Side chains at the interface of a minibinder and a bacterial synthase

The target is bacterial 6-carboxy-5,6,7,8-tetrahydropterin synthase: MPYRIAKTLTIESGHLLTKHRGRCRFPHGHSRTVEVVIAADQLDANDMVCDFKALKHALNEFLDRWDHAFCLNTADPQFAFFQQTYAERVIPFVATDPTSEVMARTIFDTLQRTLQEQAQDPTREYPIPTGVRLERVRVTETATSWAEYSA

The starting design is a minibinder of 91 residues: GLREELRRLEEELREAAKKILEKIGKPIMIFIRLSDLSASIKKAPLSEEEAKRLAEIANRIREVRRAMGLDYSAMYNFKFGDLYVMIFIPE

Structure prediction before any mutation:
Amino acid sequence: MPYRIAKTLTIESGHLLTKHRGRCRFPHGHSRTVEVVIAADQLDANDMVCDFKALKHALNEFLDRWDHAFCLNTADPQFAFFQQTYAERVIPFVATDPTSEVMARTIFDTLQRTLQEQAQDPTREYPIPTGVRLERVRVTETATSWAEYSA
Amino acid sequence: GLREELRRLEEELREAAKKILEKIGKPIMIFIRLSDLSASIKKAPLSEEEAKRLAEIANRIREVRRAMGLDYSAMYNFKFGDLYVMIFIPE
Repeated sequence: MPYRIAKTLTIESGHLLTKHRGRCRFPHGHSRTVEVVIAADQLDANDMVCDFKALKHALNEFLDRWDHAFCLNTADPQFAFFQQTYAERVIPFVATDPTSEVMARTIFDTLQRTLQEQAQDPTREYPIPTGVRLERVRVTETATSWAEYSA
Repeated sequence: GLREELRRLEEELREAAKKILEKIGKPIMIFIRLSDLSASIKKAPLSEEEAKRLAEIANRIREVRRAMGLDYSAMYNFKFGDLYVMIFIPE
């Protein structure tokens, strides 16, 4: 059984769901918790999977832009208006609705790539050991509901 | 009743937002995290006093909405001339 660690971050995230009926079509927001779990079959020289600061920094490289920002499907008829009006505060989701499921997968894919790239650079302030793998990402919708992606 | 109180709070929010928007002079988005005002200040050009006032109003709105059975986040979109503000209050 592998060793595991987890890191949790909170973002304030606005969105609407272009394809759905009812209230989700209108802008609304969530205080979302993002949890990432990474694993390794062996500990590093410091008896860790990795330093928690390494994981925090890897996650923050992209997720900070999503904090206090509005996620929107690029196919939404209002996308150009939101992008022109609010600029970098709009996070484009290319031809897909920013559901909790899509957000979890997007975070997973981005973080997996980031960890792989950082593992190749041992000169970083907080290096990522080469044996680390991303196991799952969970994104809350509410305090009691969540979506999770693993691969 | 609760509806009248909510309308009164929404008017307070609108007036506070107007002052902020006129000061900033461009469209803004404001996300209110009632547990962490410092994050709201970093992402929107709000003074500490402005952020505290918005958070106070937002918390009261959230409480009234919960009492009314409104179980989703609130979003307020105000327009003052050619300027827009969106304010998100989580559930």

The site on the target includes strand residues E12 to G14, H28 to S31, A69 and F70, helix residues R23, D64, F81, F82, T85 and Y86, and loop residues P27, D67, H68 and R89. All structures and outcomes here are computed, and none has been measured.

Round 1 changes M to I at position 29, in the binder's first strand. The methionine lies against target F70, Y86 and R89, with a backbone hydrogen bond to R89. The change is predicted to be neutral for binding, so M29 stays. Isoleucine still meets Y86 and R89 but loses F70 and the hydrogen bond. New contacts elsewhere, including a salt bridge from binder D71 to target R23, may compensate.

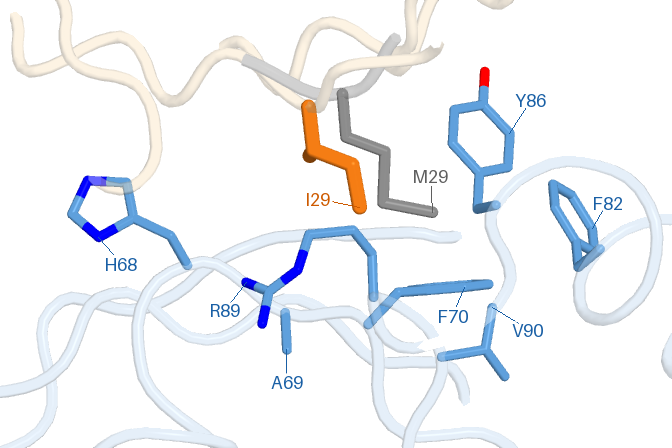
M to I at position 29 near target F70, Y86 and R89, with the old side chain gray, the new one orange and target residues blue. Dashes in these pictures mark polar contacts in a single prediction; some don't hold up in repeat predictions, and the text doesn't count them.

Round 2 changes M to E at position 29, placing a charge beside the same target rings. The predicted affinity trails that of the best design so far by a wide margin. No reliable bound arrangement emerges, probably because burying a carboxylate is costly even with target R89 nearby.

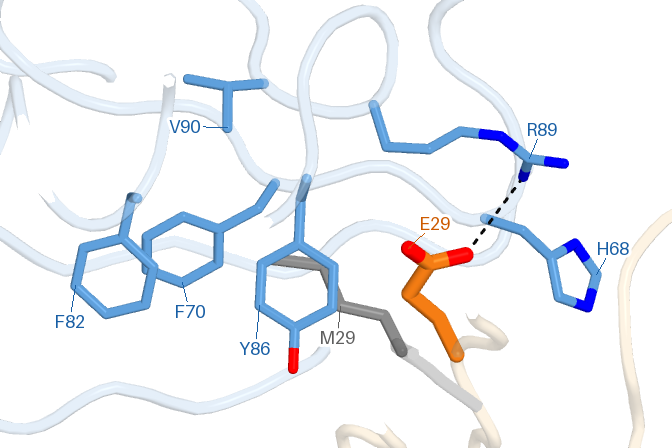
M to E at position 29, with target F70, Y86 and R89.

Round 3 changes F to E at position 88, in the fourth strand, where the ring rests on target P27, H28 and F70. Predicted binding moves sharply downward. Glutamate contacts only target G29, which suggests that it cannot replace a ring on this largely nonpolar patch.

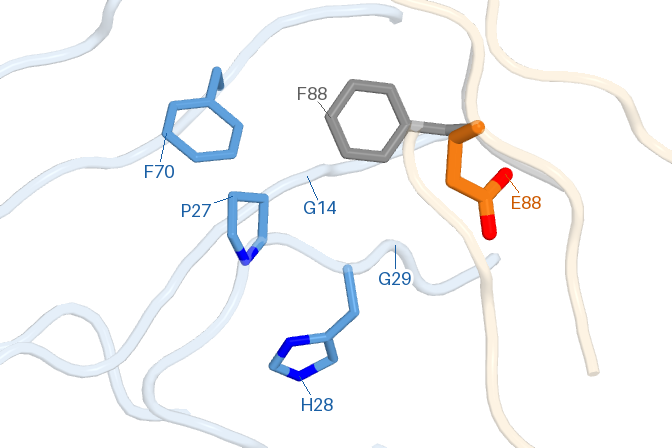
F to E at position 88, with target P27, H28, G29 and F70.

Round 4 changes F to Q at position 31, in the first strand. The phenylalanine spans target E12, S13, G14, H68 and A69. The change is predicted to hurt binding badly, and the binder can no longer be placed with confidence. A flexible, polar amide is probably a poor substitute for a broad hydrophobic face.

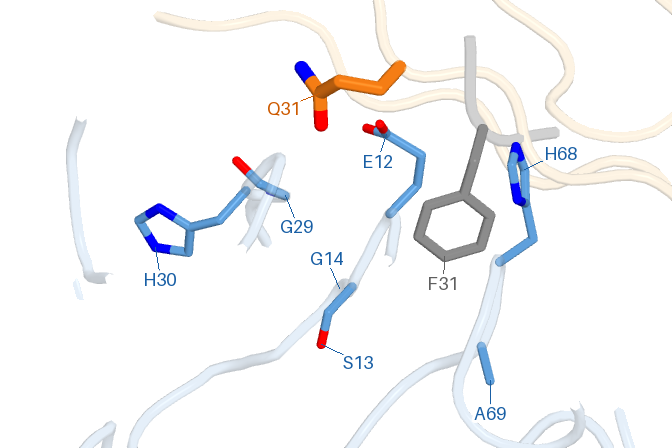
F to Q at position 31, with target E12, S13, G14, H68 and A69.

Round 5 changes E to D at position 91, the binder's C-terminal residue, which touches target T142. The computed affinity about equals that of the best design so far, and E91 stays. The shorter aspartate has no lasting target contact, so the T142 contact seems to matter little.

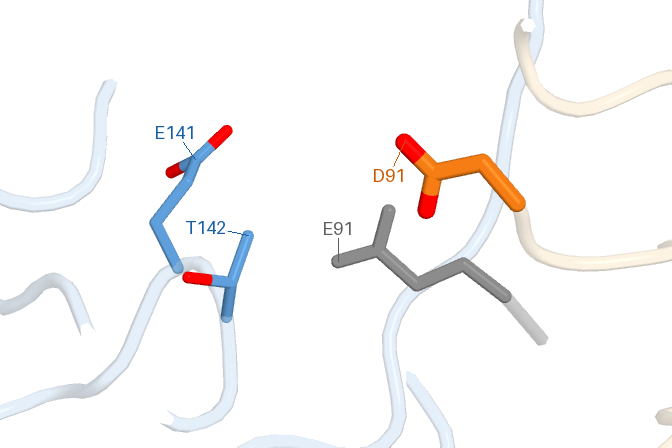
E to D at position 91, with target E141 and T142.

Round 6 changes S to A at position 40, in the second strand, where serine just grazes target H68. Predicted binding shows no clear shift, and S40 stays. Alanine grazes H68 too, suggesting that the hydroxyl contributes little in this design.

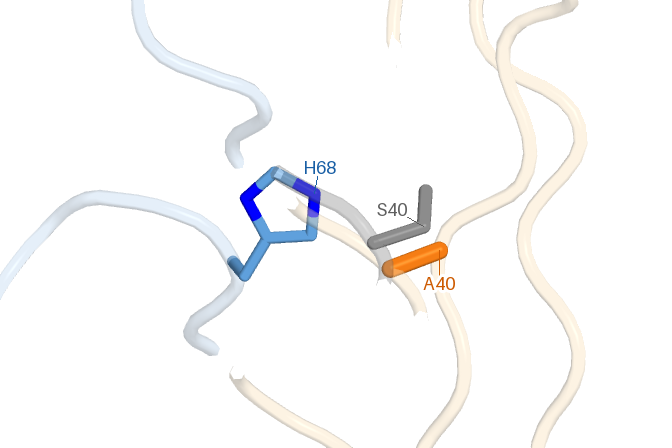
S to A at position 40, with target H68.

Round 7 changes F to I at position 31, again replacing the ring that covers target E12 to G14, H68 and A69. The change hurts predicted binding. Isoleucine keeps E12, H68 and A69 and adds a backbone hydrogen bond to H68, but misses S13 and G14. Taken with the glutamine result, this suggests that both hydrophobicity and breadth matter here.

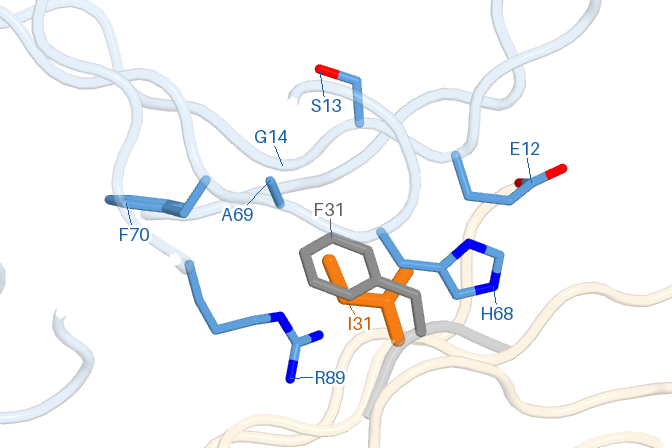
F to I at position 31, with target E12, S13, G14, H68 and A69.

Round 8 changes M to I at position 86, in the fourth strand, where methionine reaches target P27, F82 and Y86. The modelled affinity roughly matches that of the best design so far, so M86 stays. Isoleucine contacts only Y86, adding a backbone hydrogen bond to it. New hydrogen bonds from binder S40 and K42 may help offset the lost packing.

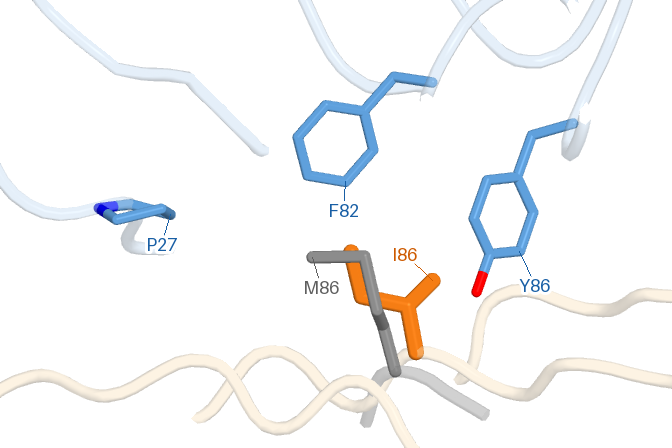
M to I at position 86, with target P27, F82 and Y86.

Round 9 changes S to T at position 73, a loop residue that sits against target G29 and hydrogen bonds to its backbone. Predicted binding holds level, and S73 stays. Threonine only brushes target H28 and G29, so the bond is apparently either dispensable or balanced by shifts elsewhere.

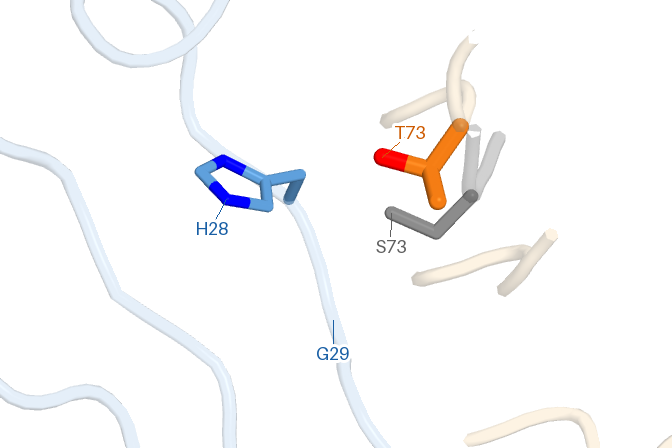
S to T at position 73, with target H28 and G29.

Round 10 changes R to N at position 33, in the first strand, where arginine forms salt bridges with target E12 and D67. The change is computed to be neutral for binding, and R33 stays. Asparagine scarcely reaches E12, so these bridges seem to bring little net benefit in the starting design.

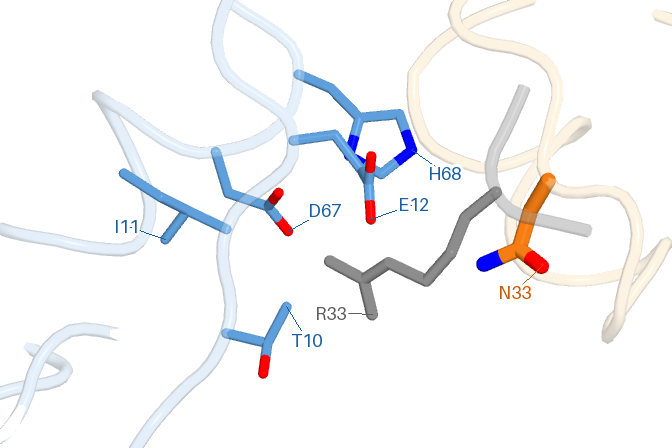
R to N at position 33, with target E12, D67 and H68.

Round 11 changes M to F at position 75, in the third strand, where methionine leans on target P27. The predicted affinity exceeds that of the best design so far, and F75 is carried forward. Phenylalanine meets the same proline, while binder M86 gains contact with target F70. Aromatic faces stack well on proline rings, which may explain the gain.

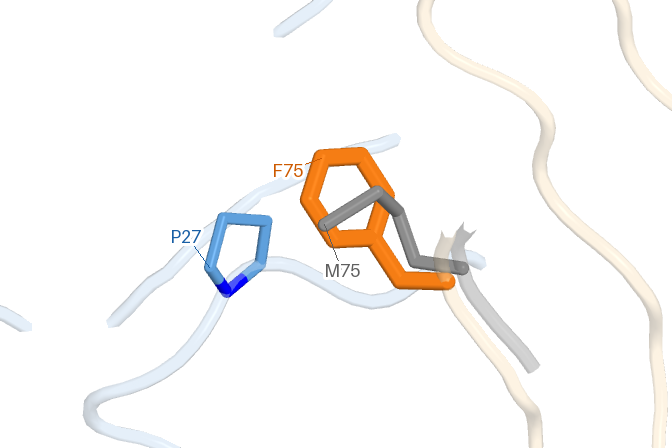
M to F at position 75, with target P27.

Round 12 changes N to H at position 77, also in the third strand, where asparagine makes only glancing contact with target Y86. Predicted binding moves upward, and H77 is kept alongside F75. Histidine nestles against target F81 and F82 and hydrogen bonds to Y86, so a ring with polar atoms seems well suited to this aromatic cluster. Elsewhere, binder K42 gains bonds to target D64 as binder K43 loses hydrogen bonds.

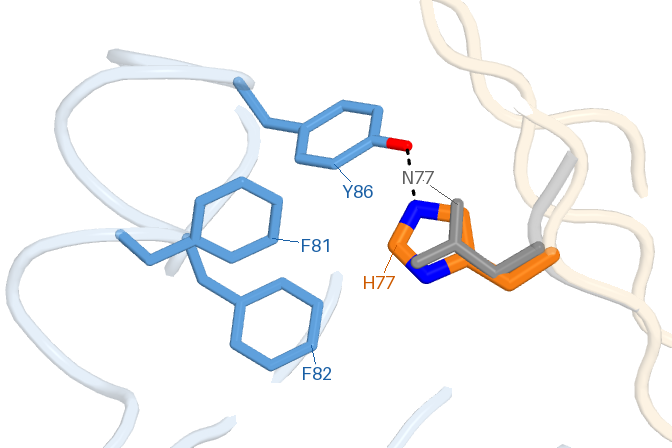
N to H at position 77, with target F81, F82 and Y86.

Round 13 changes L to K at position 34, a loop residue whose backbone hydrogen bonds to target S31. The change is expected to be neutral for binding, and L34 stays. Lysine keeps the bond, presumably because it needs only the binder's main chain.

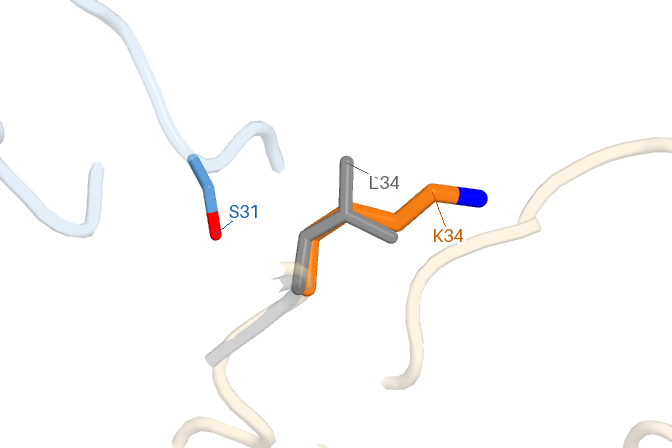
L to K at position 34, with target S31.

Round 14 changes F to L at position 75, replacing the ring on target P27. The predicted affinity falls far short of that of the best design so far. Leucine still touches P27, and although contacts shift around binder K42 and K43, they do not clearly explain so large a loss. Phenylalanine outranks both leucine and methionine, which points to a preference for an aromatic face.

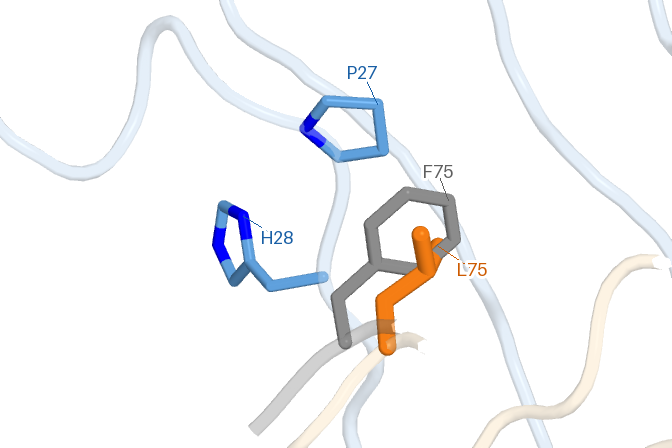
F to L at position 75, with target P27 and H28.

Round 15 changes R to M at position 33, where arginine now lies along target E12 and forms a salt bridge with it. Predicted binding moves downward. Methionine touches E12 without pairing with its charge, and binder L34 loses its bond to target S31. Since asparagine is tolerated in round 10, the lost bridge alone is an incomplete explanation. The position may prefer a polar residue, or arginine may matter more in this later design.

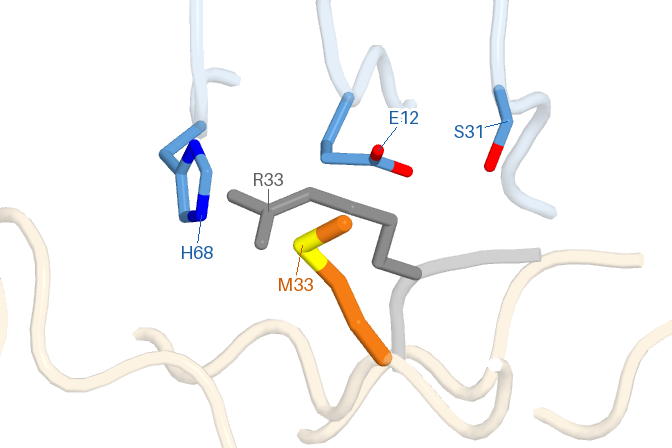
R to M at position 33, with target E12, S31 and H68.

Round 16 changes Y to M at position 84, in the fourth strand, where tyrosine rests against target F81 and T85. The change leaves modelled binding about the same, so Y84 stays. Methionine covers both residues, suggesting that nonpolar bulk is enough here.

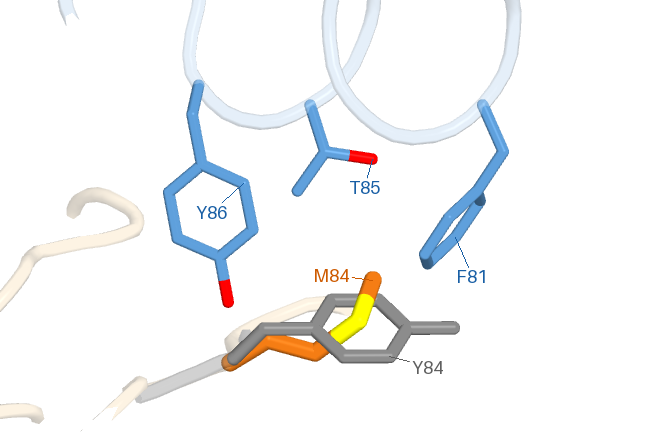
Y to M at position 84, with target F81, T85 and Y86.

Round 17 changes P to Y at position 90, in the fourth strand, where proline makes no consistent contact with the target. The computed affinity exceeds that of the best design so far, and Y90 is kept. Tyrosine lies across target G29, H30 and S31 and hydrogen bonds to target E12. Covering this extra surface probably outweighs the loss of the bond between binder L34 and target S31.

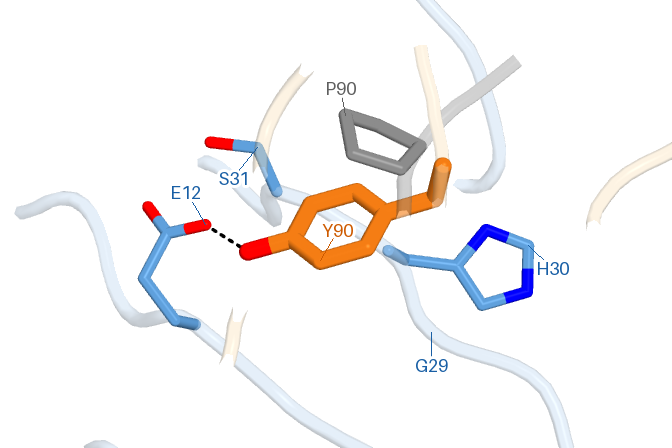
P to Y at position 90, with target E12, G29, H30 and S31.

The best design overall combines M to F at position 75, N to H at position 77 and P to Y at position 90. It is predicted to bind far better than the start, and its interface is modelled with confidence.

Its sequence is: GLREELRRLEEELREAAKKILEKIGKPIMIFIRLSDLSASIKKAPLSEEEAKRLAEIANRIREVRRAMGLDYSAFYHFKFGDLYVMIFIYE

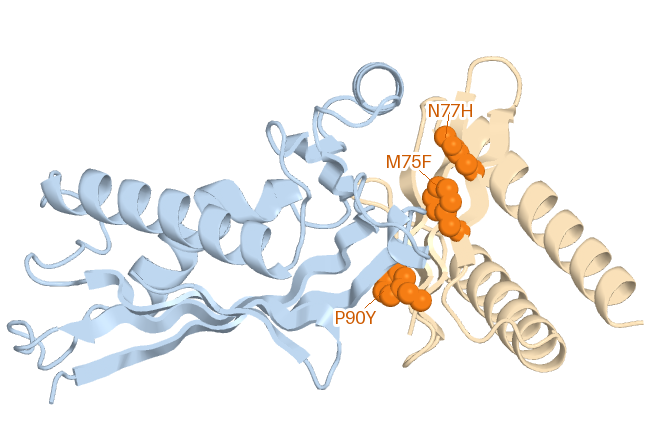
The whole final complex, with the target pale blue, the binder pale orange and the side chains that differ from the start as orange spheres.

Against this target, the predictions favor binder strands that present rings. They favor phenylalanine at position 31 over target E12, S13, H68 and A69, at position 88 against target P27, H28 and F70, and at position 75 on target P27. Rings that can also hydrogen bond do well at position 77, where histidine meets target F81, F82 and Y86, and at position 90, where tyrosine reaches target E12.

Binder positions 29 and 86 accept either methionine or isoleucine, and position 84 accepts tyrosine or methionine. Position 33 appears to suit a polar side chain, while the mutations tried at 34, 40, 73 and 91 make little difference. The predictions argue most strongly against glutamate at 29 or 88, glutamine at 31 and leucine at 75, and they also disfavor isoleucine at 31 and methionine at 33.